# Nanobody mutations at the interface with an ArsR family regulator

The target is a DNA-binding transcriptional regulator of the ArsR family, from Nonomuraea.

Target sequence: MRVLPHPATEDIQLTEVLRALSDPVRLAIVHKLAEQAEMTCSAAGWDLGVHKSTVSHHYRTLREAGVILSKQDGRKIYLSLRWDDLETRFPGVLGSVLSAARASVPSVSAEAPDPRHHSHPTSRP

Starting nanobody, numbered sequentially rather than by an antibody scheme: QLQLVESGGGLVQAGGSMRLSCAASRNIDLFHLGWHRQAPGKQRELVAKIIYGFPIYADSVKGRFTISRDNTKNTVYLQMNSLKVEDTAVYYCAAYKQSEGEEYWGQGTQVTVSS

Here is the predicted structure of the unmutated complex.
Amino acid sequence: MRVLPHPATEDIQLTEVLRALSDPVRLAIVHKLAEQAEMTCSAAGWDLGVHKSTVSHHYRTLREAGVILSKQDGRKIYLSLRWDDLETRFPGVLGSVLSAARASVPSVSAEAPDPRHHSHPTSRP
Amino acid sequence: QLQLVESGGGLVQAGGSMRLSCAASRNIDLFHLGWHRQAPGKQRELVAKIIYGFPIYADSVKGRFTISRDNTKNTVYLQMNSLKVEDTAVYYCAAYKQSEGEEYWGQGTQVTVSS
Repeated sequence: MRVLPHPATEDIQLTEVLRALSDPVRLAIVHKLAEQAEMTCSAAGWDLGVHKSTVSHHYRTLREAGVILSKQDGRKIYLSLRWDDLETRFPGVLGSVLSAARASVPSVSAEAPDPRHHSHPTSRP
Repeated sequence: QLQLVESGGGLVQAGGSMRLSCAASRNIDLFHLGWHRQAPGKQRELVAKIIYGFPIYADSVKGRFTISRDNTKNTVYLQMNSLKVEDTAVYYCAAYKQSEGEEYWGQGTQVTVSS
């Protein structure tokens, strides 16, 4: 398993972190990673309404800013938040951003079926 | 190096409430803290975690369970409301530091929800 290049913790800059988080798609990716400790690239990007070529640029932006850790294992890339590193540099910042984002987007973050529209049966994972 | 001891489990009627506590043997300020559960014949699953001040919940418990921490008492709590039979499981307290890879688990406390 190979860790993709990212800045050392001491080199992470607040302005680069904030710039990386200032995009709705990147914020949604970060929110998913906060909820799940580690996700593949395909899982993290699946329901964001953006195609995979655009999503890969978002992952790179987040990685280069120091927000995410990317580990390559064969054809799969696994993403996780560098939460402890960011907390070391900027205590409370990531948590506050995510809390504010949750408050401003109260609707569907899960794939719950709509019981009033019977358009889909239960299927296997 | 870090000991976690759960308490507060037991038998409760469906629709009832229960609060679990997890006492840590030392300071927990820099730990991710969480509750996991394992029902008979199932894999252990995340119930809730709190990363510093940011709580996260499994979809099955969102709106019914609340995780909180009291760092002055080195304790993490799980308030469980509107309990369902499906919530029956052994509940485990967990603590984790991502940067050091240190992971600690309690021995668990049984929660049984009867209909």

All structures and outcomes described here are computed predictions that have not been verified by measurement.

## The loops facing target Trp83 and Asp84

The first mutant, His32Thr/Ile51Phe, changes the binder's CDR1 histidine, which hydrogen-bonds to and rests against target Asp84, and a CDR2 isoleucine that lies on target Trp83. The pair is predicted to render the binder far less potent at binding the target. No reliable pose emerges. Threonine may be too short to reach the aspartate, or phenylalanine too bulky beside the tryptophan. The starting design remains the parent sequence.

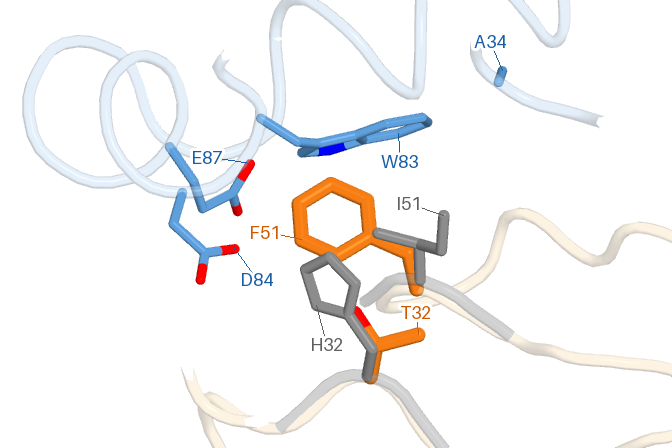
Binder His32Thr/Ile51Phe laid onto the parent pose near target Trp83, Asp84 and Glu87, with old side chains gray, new ones orange and target residues blue. Here and below, any dashes link polar atoms that lie close in one sampled model; some don't hold up in repeat predictions, and the text doesn't count them.

Tyr52Lys/Ile56Glu puts charges into CDR2. Binder Tyr52 contacts target Trp83 and Glu87 and hydrogen-bonds to Asp84, while binder Ile56 leans on target Glu35. Compared with the parent sequence, the mutant gives much looser predicted binding. Its placement is uncertain. Lysine cannot reproduce a flat aromatic surface, and the new glutamate may repel target Glu35.

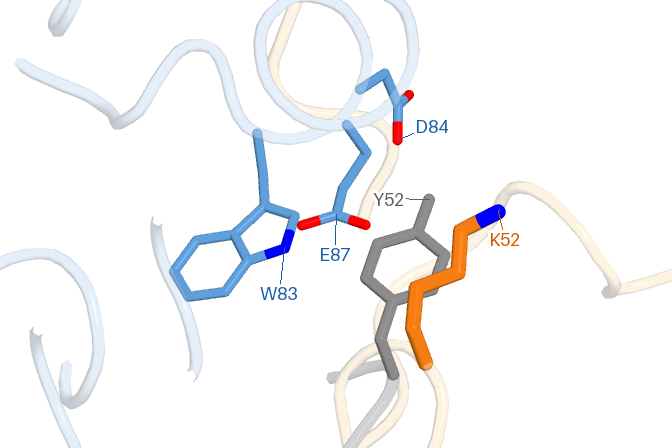
Binder Tyr52Lys beside target Trp83, Asp84 and Glu87.

Tyr52His/Phe54Gln replaces the same tyrosine along with binder Phe54, which sits against target Trp83, Leu98 and Arg102. With these mutations in place, the binder is expected to bind far worse. The model finds no convincing arrangement, perhaps because a smaller ring and a polar amide cover the target's tryptophan and leucine poorly.

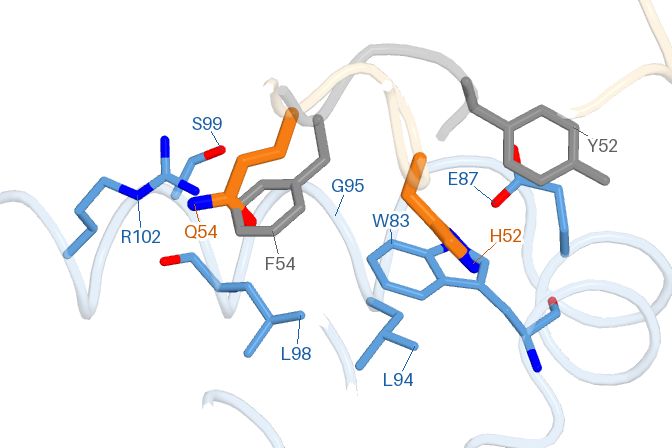
Binder Tyr52His/Phe54Gln superimposed on the parent pose, with target Trp83, Glu87, Leu98 and Arg102.

In CDR3, Lys97Glu/Ser99Ile alters residues that only graze target Asp84. Following these mutations, the modelled complex is much less stable, and it has no well-defined geometry. Losing such light contacts hardly explains the result. The charge reversal may be unfavorable near the aspartate, or either mutation may disturb binder Gln98 between them.

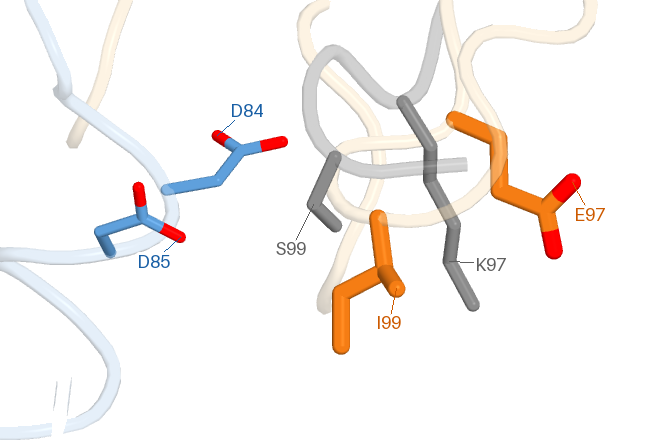
Binder Lys97Glu/Ser99Ile overlaid on the parent pose near target Asp84 and Asp85.

## CDR2 and the patch at target Trp83 and Leu98

Lys49Ala/Phe54Met removes a binder lysine that brushes target Ala37, together with the ring that meets target Trp83, Leu98 and Arg102. If the binder undergoes these mutations, its complex is predicted to form far less readily. The mutant cannot be placed reliably. Methionine is still hydrophobic, so ring shape may matter here, although the loss of the lysine could also contribute.

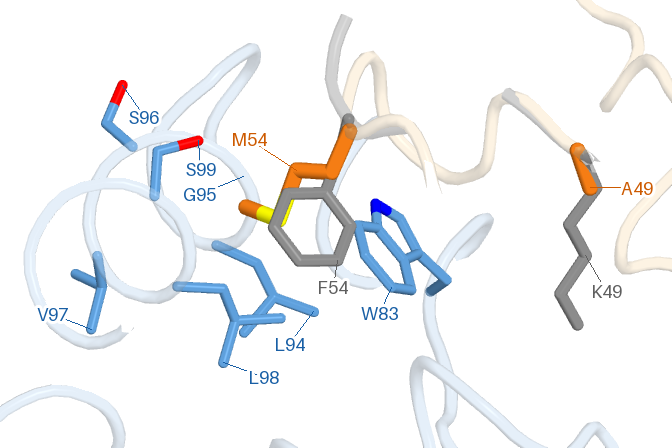
Binder Lys49Ala/Phe54Met laid onto the parent pose, with target Trp83, Gly95, Leu98 and Ser99.

Next evaluated is Tyr52Thr/Phe54Met, which replaces the CDR2 rings lying against target Trp83. This binder is computed to bind much more weakly than the parent sequence. Its contacts are unresolved, but threonine probably cannot span the distance to target Asp84 as tyrosine does, and neither replacement offers an aromatic face.

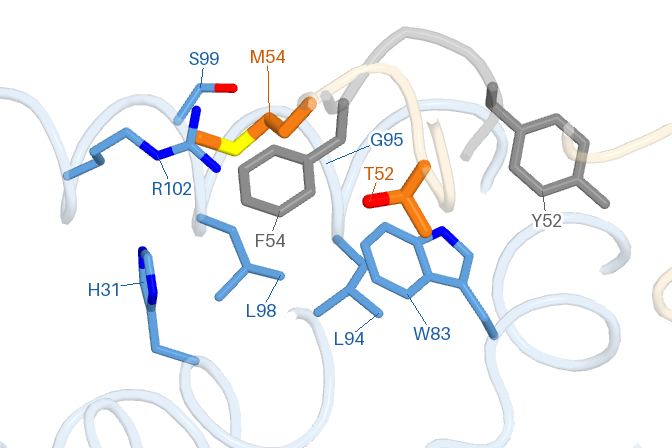
Binder Tyr52Thr/Phe54Met superimposed on the parent pose near target His31, Trp83, Leu98 and Arg102.

Tyr52Ala/Phe54Tyr trims the tyrosine that bonds to target Asp84 down to a methyl group and adds a hydroxyl to the ring beside target Leu98. In the model, this makes the nanobody a far less potent binder. No trustworthy pose results. The space left by alanine is a plausible cause, though this mutant cannot separate the two mutations.

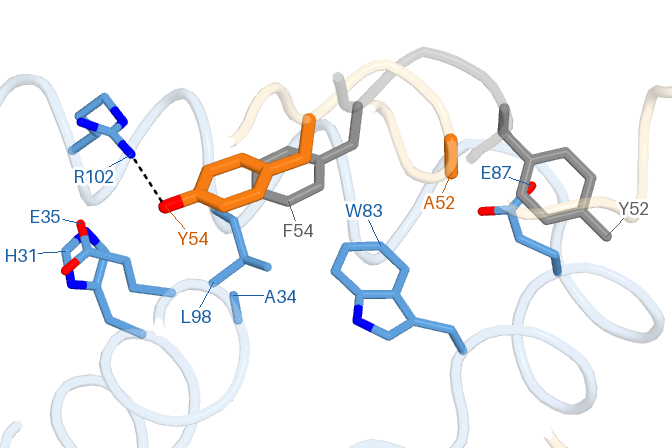
Binder Tyr52Ala/Phe54Tyr with target Glu35, Trp83, Glu87, Leu98 and Arg102.

Tyr52Arg/Phe54Thr exchanges the same rings on target Trp83 for a long cation and a short polar side chain. Relative to the parent sequence, it produces looser predicted binding, though the drop is smaller than for the preceding mutants. The binding mode is again uncertain. Arginine might draw some compensation from target Asp84 and Glu87, but no modelled contact confirms this.

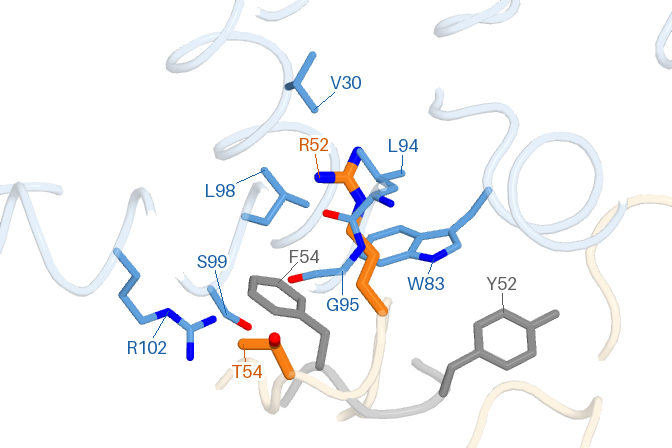
Binder Tyr52Arg/Phe54Thr overlaid on the parent pose, with target Trp83, Leu98 and Arg102.

## Around target Asp84 and the neighboring helices

Tyr52Asn/Gln98Tyr changes binder residues that both hydrogen-bond to target Asp84. Gln98, in CDR3, also bonds to the backbone of target Leu81. With this pair in place, the binder is expected to bind much worse. It has no dependable pose. Asparagine likely gives up the packing of the CDR2 ring, while a bulky tyrosine may not fit where glutamine meets the target backbone.

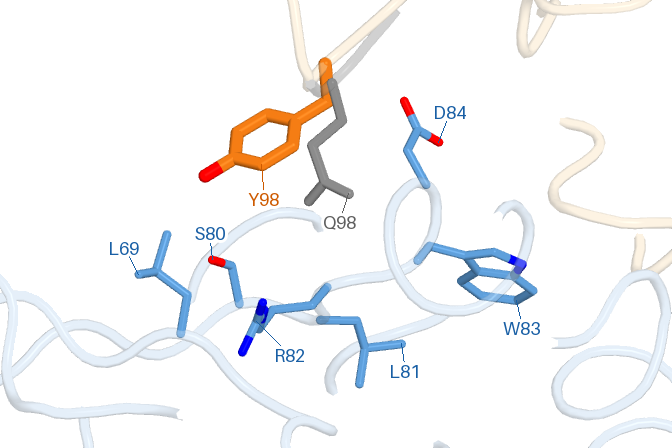
Binder Gln98Tyr laid onto the parent pose beside target Leu81, Arg82, Trp83 and Asp84.

Leu30Arg/Phe54Tyr changes a CDR1 leucine with no persistent target contact and the ring against target Trp83, Leu98 and Arg102. After these mutations, the predicted complex is far more stable, and the mutant becomes the parent sequence. Binder Arg30 hydrogen-bonds to target Thr88 and the backbone of Asp84. Binder Tyr54 keeps the old ring's contacts, extends to target Gly95 and Ser99, and hydrogen-bonds to Arg102. Elsewhere, binder Glu103 gains a salt bridge to target Arg124.

Both mutations appear to add polar contacts without sacrificing aromatic packing, so neither can take sole credit. Since Phe54Tyr is accommodated here, alanine is the likelier cause of the loss with Tyr52Ala/Phe54Tyr.

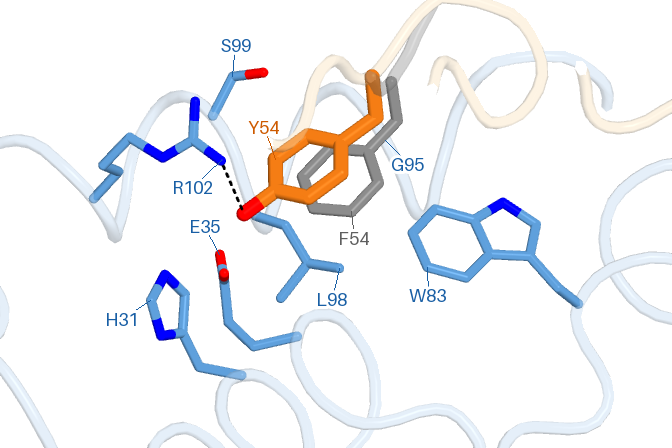
Binder Phe54Tyr among target Trp83, Gly95, Leu98, Ser99 and Arg102.

Ile51Val/Gly53Asn shortens a CDR2 residue resting on target Trp83 and adds a side chain at a position with no lasting contact. With these changes, the complex is predicted to form more readily, and both are carried forward. Binder Val51 still touches target Trp83. Binder Asn53 lies against target Gly95 and hydrogen-bonds to Ser96 and the backbone of Gly92.

Meanwhile, binder Gln98 loses hydrogen bonds to the target backbone at Trp83 and Asp84, and binder Glu103 loses its salt bridge. The asparagine's contacts may outweigh these losses, although valine could also help the loop fit.

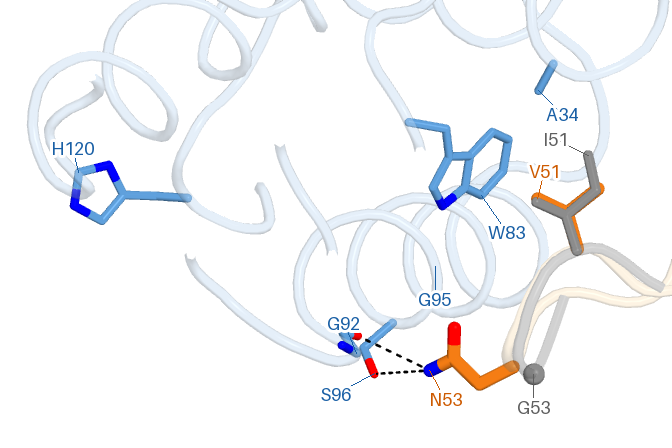
Binder Ile51Val/Gly53Asn with target Trp83, Gly92, Gly95 and Ser96.

The next mutant is Tyr52Arg/Ser99Gly. Binder Tyr52 now lies against target Trp83, Asp84 and Glu87 and still bonds to the aspartate, which binder Ser99 only skims. This binder is computed to bind far more weakly than the parent sequence. Its position is unresolved. A complementary charge seems not to replace the ring, and glycine may also make CDR3 too flexible.

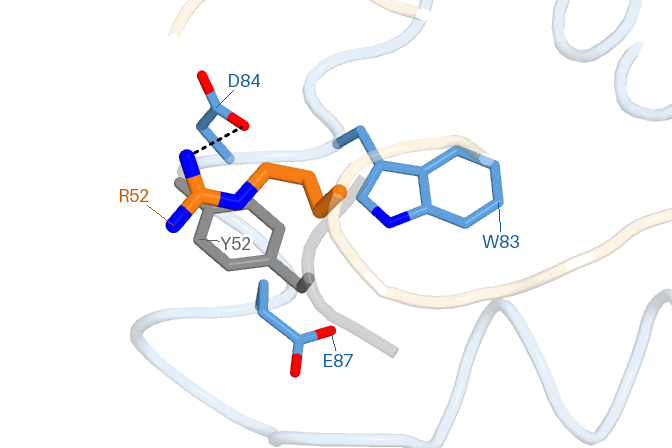
Binder Tyr52Arg beside target Trp83, Asp84 and Glu87.

Tyr54Asn/Ile56Leu replaces the binder ring nestled among target Trp83, Gly95, Leu98, Ser99 and Arg102, plus an isoleucine now only just touching target Ala34 and Glu35. The pair renders the binder much less potent in predicted binding. No clear pose is found. Losing the broad ring surface probably matters more than the conservative change to leucine.

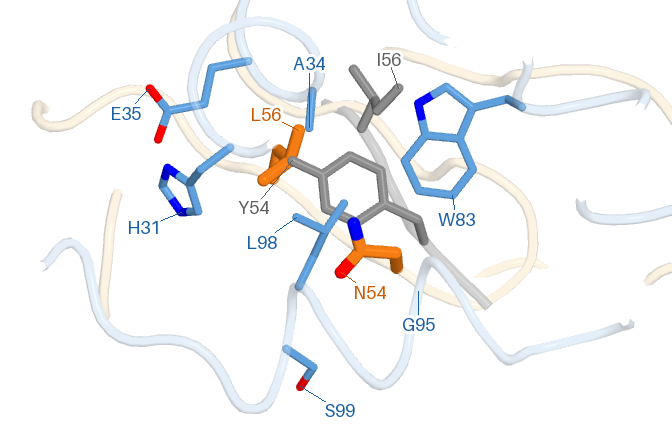
Binder Tyr54Asn/Ile56Leu with target Ala34, Glu35, Trp83, Gly95, Leu98 and Ser99.

Arg30Ser/Tyr52Ser shortens the binder arginine that reaches target Thr88 and the Asp84 backbone, and the tyrosine that covers target Trp83, Asp84 and Glu87. Against the parent sequence, it yields far looser modelled binding. The contacts cannot be assigned. Serine can form hydrogen bonds, but it is probably too short to reach these partners from either position.

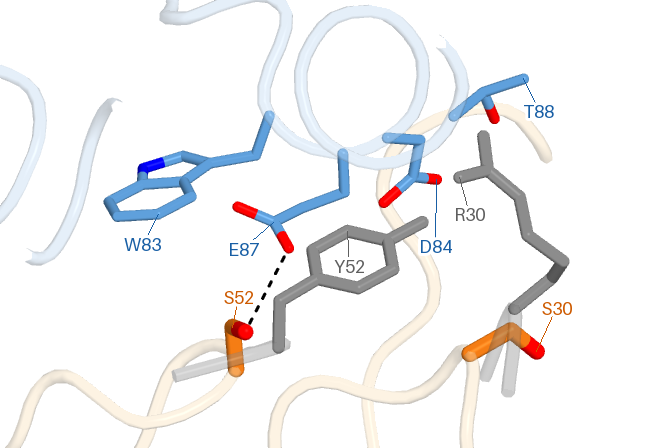
Binder Arg30Ser/Tyr52Ser near target Trp83, Asp84, Glu87 and Thr88.

## CDR3 and the rim of the interface

Pro55Glu/Gly101Glu places glutamates in CDR2 and CDR3, at positions without steady target contact in the parent sequence. With both in place, the binder is expected to bind better, and this mutant becomes the parent sequence. Binder Glu101 forms a salt bridge with target Lys71, and the backbone of binder Glu55 hydrogen-bonds to target Arg102, as the proline's did in the starting design.

Binder His32 also gains contact with target Trp83, binder Tyr54 meets target Ala34, and binder Gln98 recovers its bond to the backbone of target Trp83. Charge pairing and a small settling of the loops could both contribute.

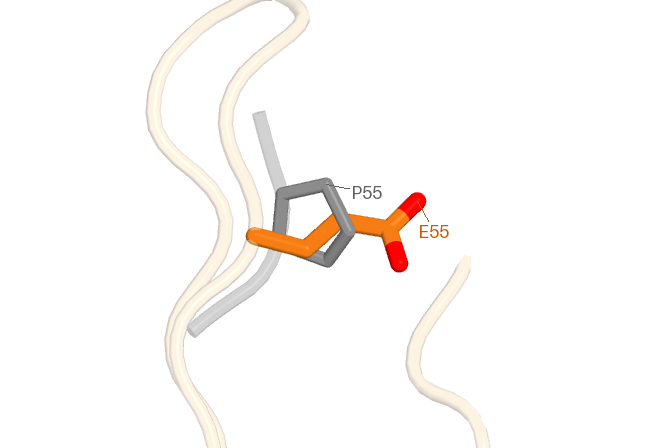
Binder Pro55Glu, with the previous binder laid onto the new pose and no target residue near enough to be drawn.

Ala95Val/Glu103Asp changes CDR3 beside the target's C-terminal tail. Binder Ala95 lightly touches target Pro125, and binder Glu103 rests against target Arg124 and Pro125. Following these mutations, the computed complex is far less stable, so the parent sequence is retained. The pose shifts, and neither new residue holds a target contact. Binder His32 leaves target Trp83, binder Ala94 leaves target Pro125, and binder Tyr54 loses a hydrogen bond to target Glu35. Valine's added bulk or aspartate's shorter reach may dislodge the tail and alter the fit more widely.

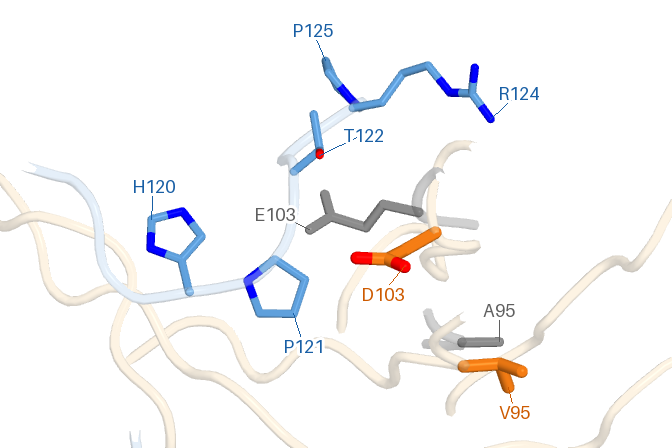
Binder Ala95Val/Glu103Asp near target His120, Pro121, Thr122, Arg124 and Pro125.

## The whole interface

The best design carries Leu30Arg/Ile51Val/Gly53Asn/Phe54Tyr/Pro55Glu/Gly101Glu. It is predicted to bind far better than the starting nanobody, and its interface is modelled with confidence.

Final sequence: QLQLVESGGGLVQAGGSMRLSCAASRNIDRFHLGWHRQAPGKQRELVAKIVYNYEIYADSVKGRFTISRDNTKNTVYLQMNSLKVEDTAVYYCAAYKQSEEEEYWGQGTQVTVSS

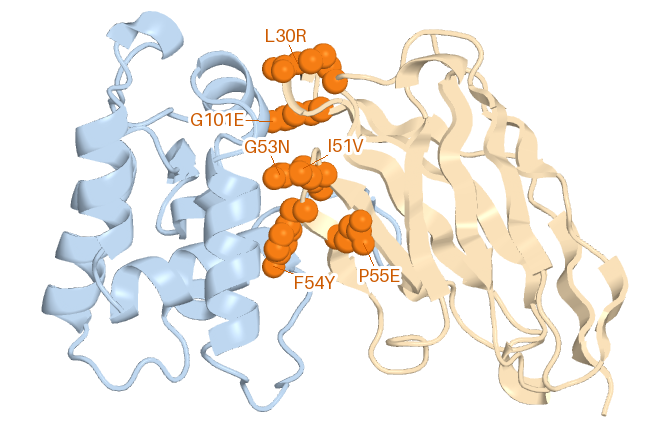
The final complex, with the target pale blue, the binder pale orange and the side chains that differ from the start as orange spheres.

The predictions favor an aromatic CDR2 core against target Trp83. Binder Tyr52 combines a ring with a hydrogen bond to target Asp84, while binder Tyr54 covers the helix around target Leu98 and bonds to Glu35 and Arg102. A modest aliphatic side chain at binder position 51 completes this patch, and binder His32 and Gln98 hold target Asp84 and the nearby backbone.

Around the core, the model favors polar side chains that can reach a partner: binder Arg30 for target Thr88, binder Asn53 for target Gly92 and Ser96, and binder Glu101 for target Lys71. Beside the target's tail, it prefers to keep the binder's small Ala95 and long Glu103.

The predictions argue against smaller or non-aromatic residues at binder positions 52 and 54, and against the pairs His32Thr/Ile51Phe, Lys97Glu/Ser99Ile and Ala95Val/Glu103Asp. Because every mutant changes two residues, each preference at a single position remains an inference.